Redesigning a minibinder for protein-L-isoaspartate O-methyltransferase

The target is protein-L-isoaspartate O-methyltransferase, or possibly one domain of it, from an unclassified member of Candidatus Latescibacteria. The binding site spans several beta strands and the helices and loops beside them, mixing hydrophobic side chains with charged ones.

The target sequence: MRPFRGAGEYRVARDRMVREVAEEGIRDERVLAALAEVPRHLFADGALASRAYGAHPLPIGWGQTLSRPFTVARMTEALLLAGGERVLEIGTGSGYQAAVLARLGCHVFSVERIPELAQRARRLLDSIGAATILLRIGDGSDGWREFAPFDRILVTAGASGIPGPLRAQLGDPGILVAPVGDGEQEIVIVERRGGEERSQSIGPCRFVPFVRGPARGGGEKKRT

The starting minibinder, 93 residues long: MEDEKEFYEFMKRMLMKLYKMVFKRYKRAMKKSKNNPEKQEIYKAAYKVAMRILMLLYRKLYYYFYFRYFYDDDDDRREEEDREEEEEEREEQ

Predicted complex (target, then binder):
């Protein structure tokens, strides 16, 4: 697999970030290797690029965030990826999580409600050479029916429950990972195999709220 | 303009048919070769290449035509948003 453009920069800081993520409990070496090869600094606001490799989230405007590296790794590890999976991501955000999935050899379909974020993510993903990630502007609760079923579904915004269309679009076998809860959220894994589903929580989390409906075309303001 | 919109819709339908065919053929091939790891690796490699090509073609169609024919559908998105708000209000009752 060809390296992403920009992955040569900040190598020392990124390697330190990956070691810290591993020390926090991430064991999947393929996930750790993918984090080492994605130029996370490009997905942060330009003024925040030097802080991109810290253990904290960063604002990306429009009330959205670039999740902590550990959170990205934990959600990715929960998908149990082997490469080649068709993955639906709900909430493209900066595009960072989509780039991590693509680095792992996934076929990525990502939906972003906010047009300005989707367009920015498209430009970033193109600039690093992640051209095959498909982006759609739209309501994430509807999934992406044209390409269903998906082997994996990853939701990056918290809701009181998993939207019905997303469950309906999960393949068999399939794994869906989502933050669930109105106030206090937990990462929930739904695993489907042979027509049976099993779900479990893997602990607390904090994600931006899952907002239904399309965002209206917007002003130039960034929101924090 | 109408000819271009019809061409786009035709090409999109054809690409979606190819996606479904590639997926079905891959699944069938993997099932038939479950006891032959060497054939399975060949089919996985072929599937990977086919998916890459189809996703790049779909993206080309989407990106090239989206802002010419479908970006002006903001009114349709507003109508769907209003419908969803009404549904949310009913669910709150």
């Amino acid at each position: 697999m060809r390296p992403f453009r920009g992955a040569g920069e900040y190598r020392v800081a990124r390697d330190r970030m990956v070691r810290e993520v591993a020390e926090e409990g991430i064991r999947d070496e393929r996930v750790l290797a993918a984090l080492a090869e994605v130029p996370r600094h490009l997905f942060a606001d330009g003024a925040l690029a030097s802080r991109a490799y810290g253990a904290h989230p960063l604002p990306i405007g429009w009330g959205q965030t670039l999740s902590r590296p550990f959170t990205v790794a934990r959600m990715t590890e929960a998908l149990l990826l082997a490469g080649g999976e068709r993955v639906l991501e709900i909430g493209t955000g900066s595009g960072y999580q989509a780039a991590v999935l693509a680095r792992l050899g996934c076929h990525v379909f990502s939906v972003e409600r906010i047009p300005e974020l989707a367009q920015r993510a498209r430009r970033l993903l193109d600039s690093i050479g992640a051209a095959t990630i498909l982006l759609r502007i739209g309501d994430g609760s509807d999934g992406w029916r044209e390409f269903a079923p998906f082997d994996r579904i990853l939701v990056t915004a918290g809701a009181s429950g998993i939207p019905g269309p997303l469950r309906a679009q999960l393949g068999d076998p399939g794994i869906l990972v989502a933050p669930v809860g109105d106030g206090e959220q937990e990462i929930v894994i739904v695993e489907r195999r042979g027509g049976e589903e099993r779900s479990q929580s893997i602990g607390p989390c904090r994600f931006v709220p899952f907002v239904r409906g399309p965002a209206r075309g917007g002003g130039e303001k960034k929101r924090t | 303009m109408e000819d271009e919109k019809e061409f786009y819709e035709f090409m999109k339908r054809m690409l979606m048919k190819l996606y479904k065919m590639v997926f079905k053929r891959y699944k069938r091939a993997m099932k038939k070769s479950k006891n032959n790891p060497e054939k399975q690796e060949i089919y996985k490699a072929a599937y990977k290449v086919a998916m890459r090509i189809l996703m790049l073609l779909y993206r080309k169609l989407y990106y090239y035509f989206y802002f010419r024919y479908f970006y002006d559908d903001d009114d349709d998105r507003r109508e769907e948003e209003d419908r969803e708000e009404e549904e949310e209000e009913r669910e709150e009752q």

The binder meets the site mainly through the first two of its three helices. Each design makes one or more replacements in the running best, which is initially the starting sequence. All structures and outcomes here are computed predictions, with no experimental check.

1. Is binding impaired by Arg52Leu, Tyr58Trp and Glu88Gln together? Yes, it is predicted to be severely impaired. In the starting binder, Arg52 rests on the target's Thr132, while Tyr58 lies against target Leu134 and Phe147 and hydrogen bonds to Glu146. The binder's Glu88 has no lasting contact. Tryptophan may be too bulky at position 58, but the variant cannot be placed reliably on the target, and no single replacement can be blamed.

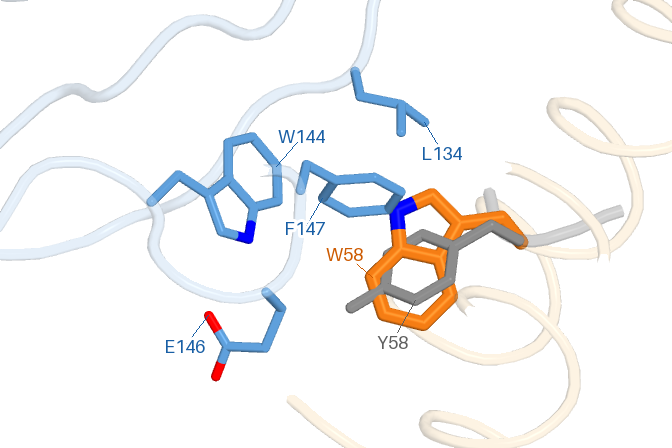
Tyr58Trp, with the old side chain in gray, the new one in orange, and target Leu134, Trp144, Glu146 and Phe147 in blue. In every panel, a dashed line is a polar contact in that particular model; the description keeps to bonds found in a majority of the models.

2. How should the Arg77Met design rank against the running best? About level in predicted binding. Arg77, on the binder's third helix, only grazes the target's Pro115 and Ala215. With methionine, the binder shifts and that touch fades, which suggests it contributes little. The replacement is not kept.

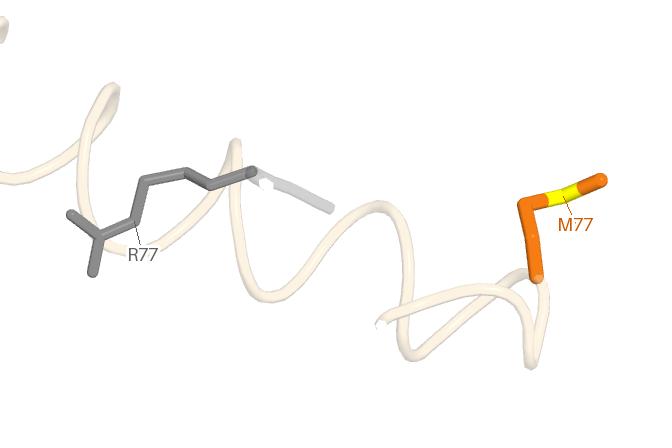
Arg77Met, with the old binder laid onto the new pose and no target residue near enough to draw.

3. Should we expect Met51Leu, Arg59Ile and Arg78Gly to leave binding intact, or change it? The prediction is a large change for the worse. On the binder's second helix, Met51 contacts target Arg86 and His107. Arg59 lies along the target's Arg122 and Leu134, forms a salt bridge with Asp126 and hydrogen bonds to the backbone of Ala131. Binder Arg78 has no regular partner. Isoleucine cannot make those polar links, a plausible cause, though the replacements come together and yield no dependable complex.

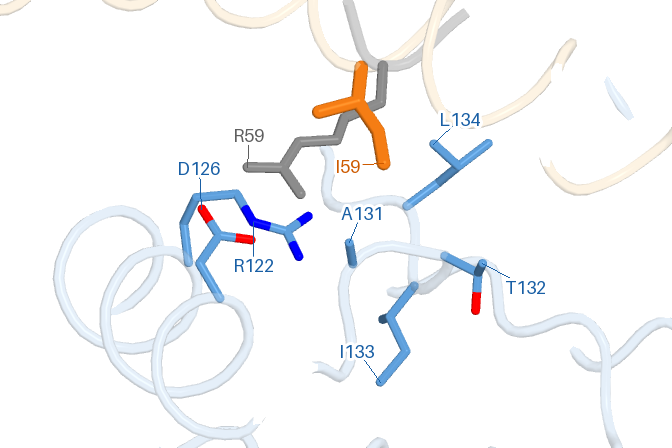
Arg59Ile among target Arg122, Asp126, Ala131 and Leu134.

4. What do Met51Leu and Leu56Gln do to binding? They greatly weaken predicted binding. Leucine puts a branched side chain where flexible Met51 meets target Arg86 and His107. Glutamine puts a polar amide where Leu56 covers target Ala131 and Thr132. Either could spoil the second helix's fit, and the variant's placement is too uncertain to tell which.

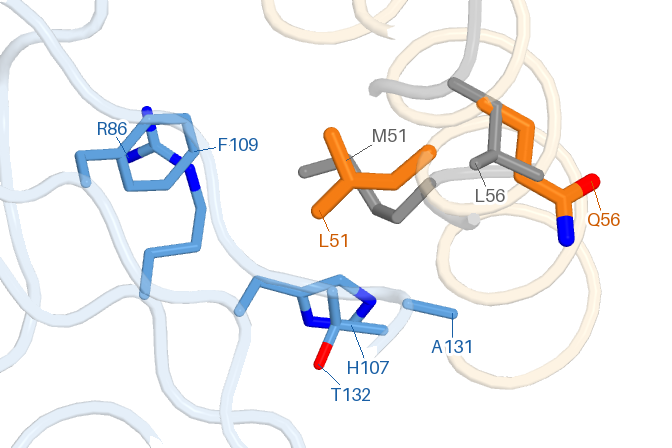
Met51Leu and Leu56Gln with target Arg86, His107, Phe109, Ala131 and Thr132.

5. Does Tyr63His impair binding? Yes, modelled binding is weaker. Tyr63, farther along the binder's second helix, leans on the target's Arg122. Histidine's smaller, more polar ring may support this arrangement less well, although there is no trustworthy structure to confirm that.

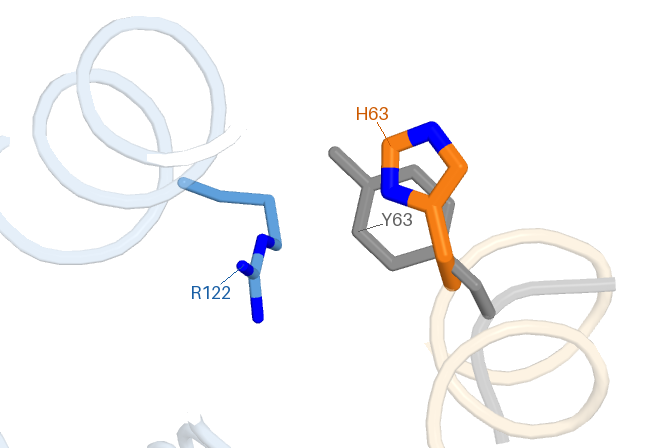
Tyr63His beside target Arg122.

6. Where does a design with Met55Tyr and Tyr63Asp rank against the running best? Far below it in predicted binding. The binder's Met55 sits centrally, against His107, Phe109 and Leu134 on the target's strands, where a rigid tyrosine might not fit. Aspartate meanwhile removes the ring that meets target Arg122. No clear binding mode emerges, and the two effects cannot be separated.

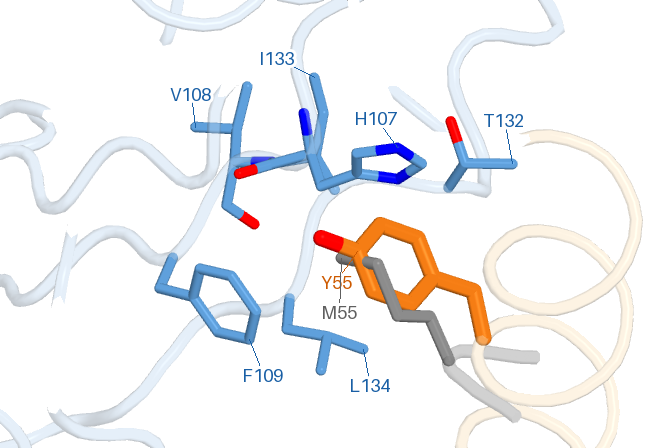
Met55Tyr with target His107, Phe109, Thr132 and Leu134.

7. Will Glu81Asp change binding or leave it intact? It is predicted to leave it essentially intact. Glu81, on the binder's third helix, just brushes the target's Arg216. The shorter aspartate keeps the charge but finds no lasting partner as the binder moves, so this contact seems dispensable. The starting design remains the running best.

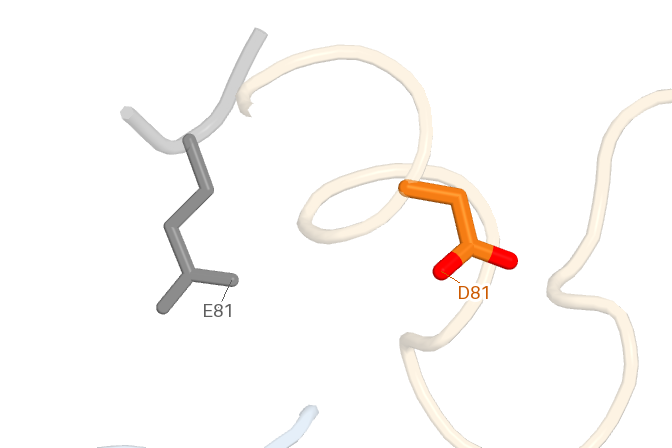
Glu81Asp, with the old binder overlaid on the new pose and no target residue within drawing range.

8. What does Tyr63Leu do to binding? It sharply weakens computed binding. Leucine is hydrophobic but lacks the flat ring that Tyr63 presents to target Arg122, and the binder no longer docks convincingly. Together with the histidine result, this suggests that the starting design relies on tyrosine here, though that need may depend on the surrounding residues.

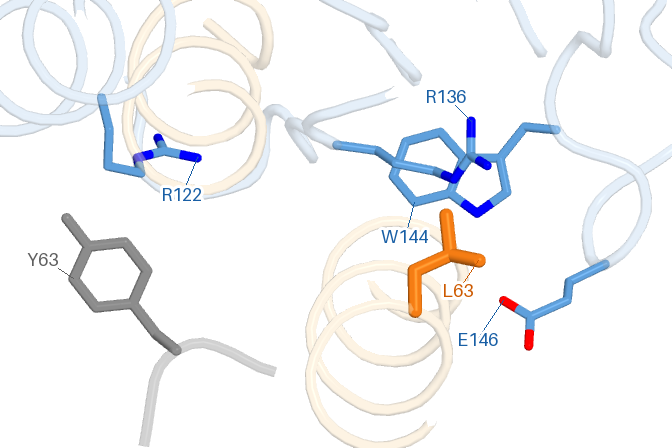
Tyr63Leu, laid onto the earlier design's pose, with target Arg122, Arg136, Trp144 and Glu146.

9. Is binding impaired by Phe23Tyr, Arg78Lys and Glu84Arg? Yes, according to the prediction. Position 23, on the binder's first helix, rests against target Arg86 with either ring, and third-helix positions 78 and 84 make no consistent contact before or after. The binder shifts, but these contacts do not explain the decline.

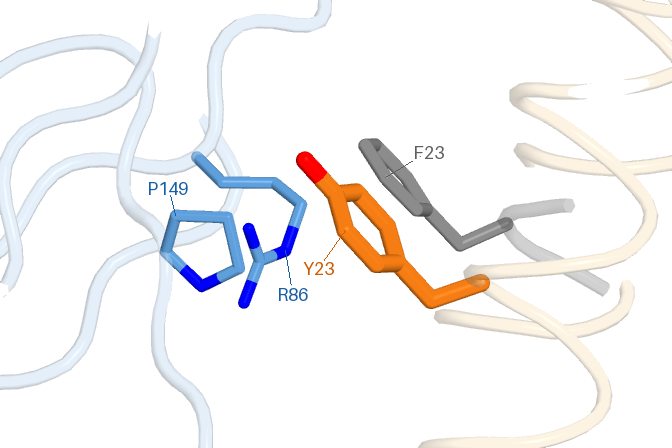
Phe23Tyr near target Arg86 and Pro149.

10. How should Tyr58Ile rank against the running best? Above it in predicted binding. Isoleucine keeps the contacts with target Leu134 and Phe147 while giving up the hydrogen bond to Glu146. The binder resettles, and its Tyr19 now reaches the target's Phe109. A purely nonpolar side chain seems to suit this hydrophobic patch well enough to outweigh the lost bond. This design becomes the running best.

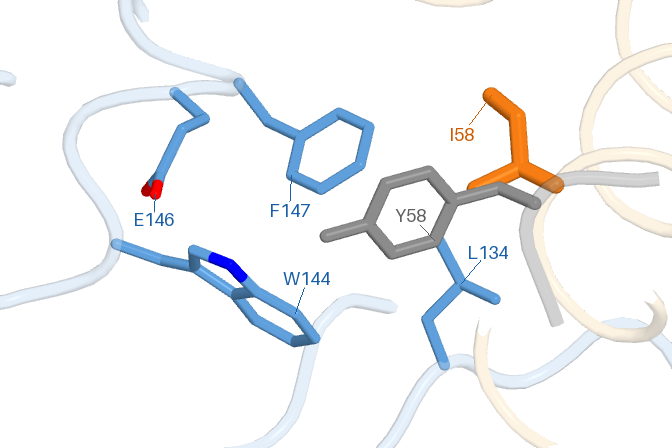
Tyr58Ile with target Leu134, Trp144, Glu146 and Phe147.

11. Should we expect Phe23Ile, Lys48Arg and Glu81Leu to preserve binding, or change it? Modelled binding changes for the better. Ile23 meets target Arg86 as phenylalanine did. Lys48, on the second helix, skims target Gly83, Gly84 and His107, whereas arginine skims only His107, and position 81 stays unengaged. As the binder adjusts, its Tyr19 settles on target Arg86, its Lys27 approaches that same positive charge, and its Tyr66 leaves target Ile137. The gain may come from this overall repositioning, with no one replacement clearly responsible. All three are carried forward.

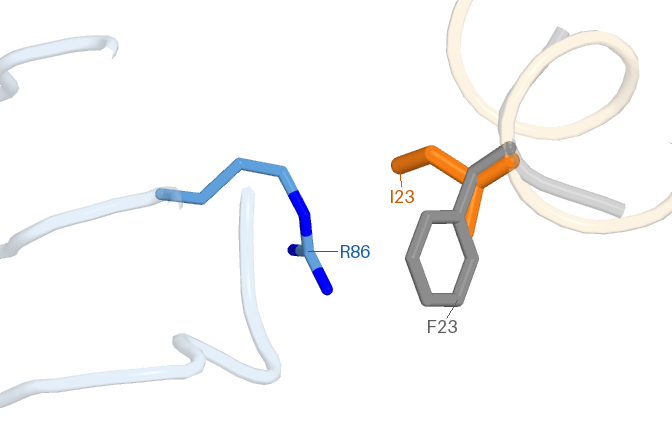
Phe23Ile beside target Arg86.

12. What do Ile23Ala, Met55Leu and Tyr63Val do to binding? They weaken it drastically in the prediction. Alanine no longer holds target Arg86. Leu55 keeps target His107 and Thr132 but loses Phe109 and Leu134. Tyr63, which in the running best contacts target Arg122 and Leu135 and hydrogen bonds to the latter's backbone, gives way to a valine that hardly reaches Arg122. The binder's Tyr19 also loses a hydrogen bond to the backbone of target Phe147. New contacts, including a salt bridge from binder Lys27 to target Asp151, apparently cannot compensate, and the design is dropped.

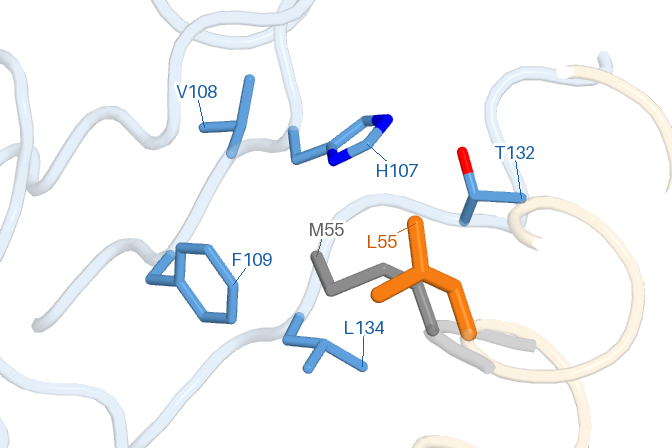
Met55Leu among target His107, Phe109, Thr132 and Leu134.

13. Is binding impaired by Ile58Phe and Tyr63Asp? Not at all; it is predicted to be enhanced. Phe58 retains target Leu134 and Phe147, offering an aromatic ring without tyrosine's hydroxyl. Asp63 gives up the links to target Leu135 and only grazes Arg122, while the binder shifts and its Arg52 leaves target Thr132. Better filling at position 58 might offset these losses, but neither replacement is tested alone. Evidently Tyr63 is not required in this setting. The pair joins the running best.

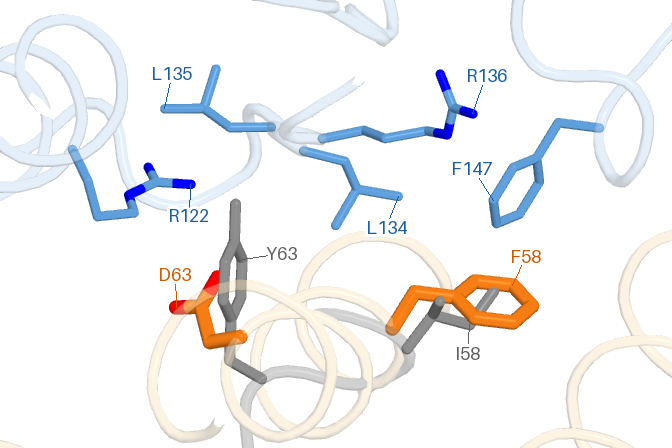
Ile58Phe and Tyr63Asp with target Arg122, Leu134, Leu135, Arg136 and Phe147.

14. How does a design with Lys27Glu, Met51Val and Arg77Gly compare with the running best? It falls below it in computed binding. Glu27 removes a positive charge near target Arg86 but forms no lasting salt bridge. Val51 keeps target His107 and loses Arg86, and Gly77 sheds faint contacts with target Arg122 and Asp126. In the shifted complex, binder Lys20 gains hydrogen bonds to the target backbone and Arg48 meets target Gly84, while Met55 loses target Thr132. Valine's shorter reach is one possible cause of the decline. None of the three is kept.

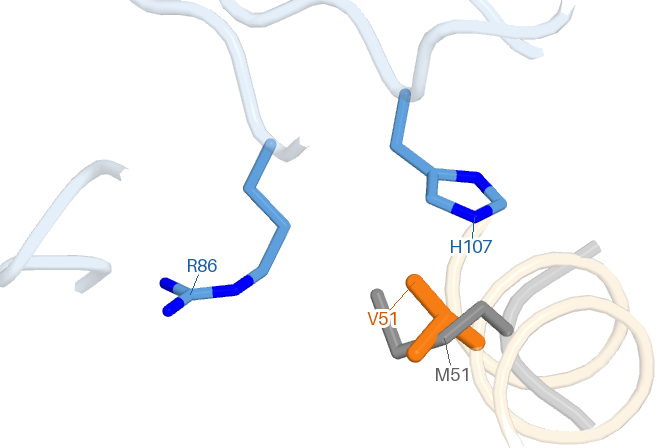
Met51Val next to target Arg86 and His107.

15. Will Lys12Ala, Tyr19Ile and Asp63Ser leave binding intact, or change it? Predicted binding becomes far worse. Alanine cannot form Lys12's salt bridge with target Glu146. Tyr19 nestles against the target's Arg86, Phe109 and Phe147, making hydrogen bonds to Arg86 and the Phe147 backbone that an isoleucine side chain cannot supply. Since Asp63 has only a glancing contact, the first-helix replacements are the likelier causes, but no reliable complex is available to check. The design is set aside.

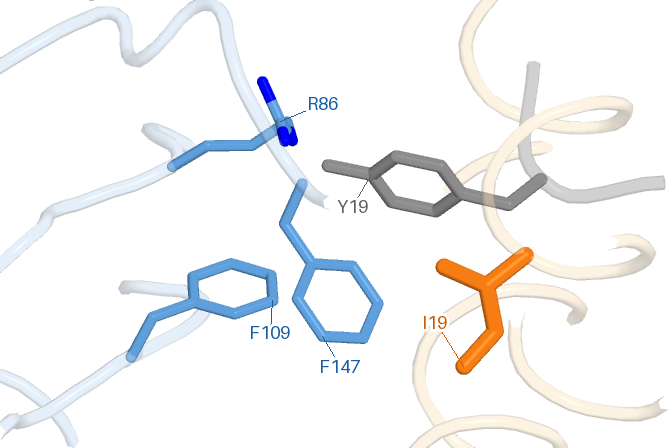
Tyr19Ile with target Arg86, Phe109 and Phe147.

16. What do Phe70Asn and Arg78Val do to binding? Nothing notable; predicted binding holds steady. Phe70, in a binder loop, lies on target Ile137, a contact that asparagine loses, and position 78 is unengaged either way. The binder moves, and its Phe67 parts from target Gln119. These outlying contacts appear to matter little, and the running best is unchanged.

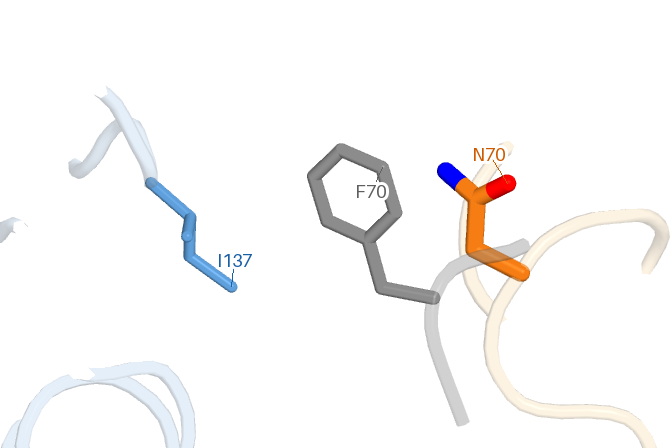
Phe70Asn near target Ile137.

The best design overall is design 13, with far better predicted binding than the start and a confidently modelled interface. It differs from the start by Phe23Ile, Lys48Arg, Tyr58Phe, Tyr63Asp and Glu81Leu.

Its sequence: MEDEKEFYEFMKRMLMKLYKMVIKRYKRAMKKSKNNPEKQEIYKAAYRVAMRILMLLFRKLYDYFYFRYFYDDDDDRREELDREEEEEEREEQ

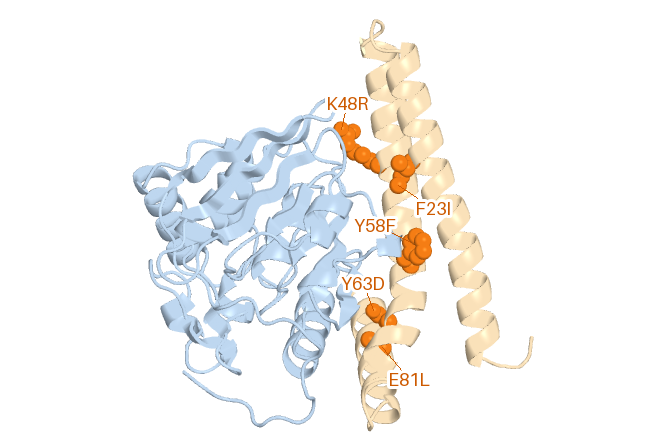
The whole final complex, with the target in pale blue, the binder in pale orange and side chains that differ from the start as orange spheres.

What does this target want from a binder? The predictions favor hydrophobic cover over its His107, Phe109, Leu134 and Phe147. The clearest lesson is at binder position 58, where nonpolar isoleucine beats tyrosine and phenylalanine features in the best design. Flexible Met51 and Met55 and nonpolar Leu56 complete that face of the second helix, with Ile23 on the first helix resting against target Arg86.

Around this core, the favored designs keep their polar links: Lys12 to target Glu146, Tyr19 to target Arg86 and the Phe147 backbone, and Arg59 to target Asp126 and the Ala131 backbone. The predictions argue against removing these or swapping the methionines for branched or bulky side chains, although that evidence comes from combined replacements.

Position 63 calls for care, since replacing its tyrosine hurts the starting design, yet aspartate is accepted in the later one containing Phe58. The replacements tested at loop position 70 and third-helix positions 77, 78 and 81, when made away from any core change, do little, so the predictions favor concentrating on how the first two helices fit the site.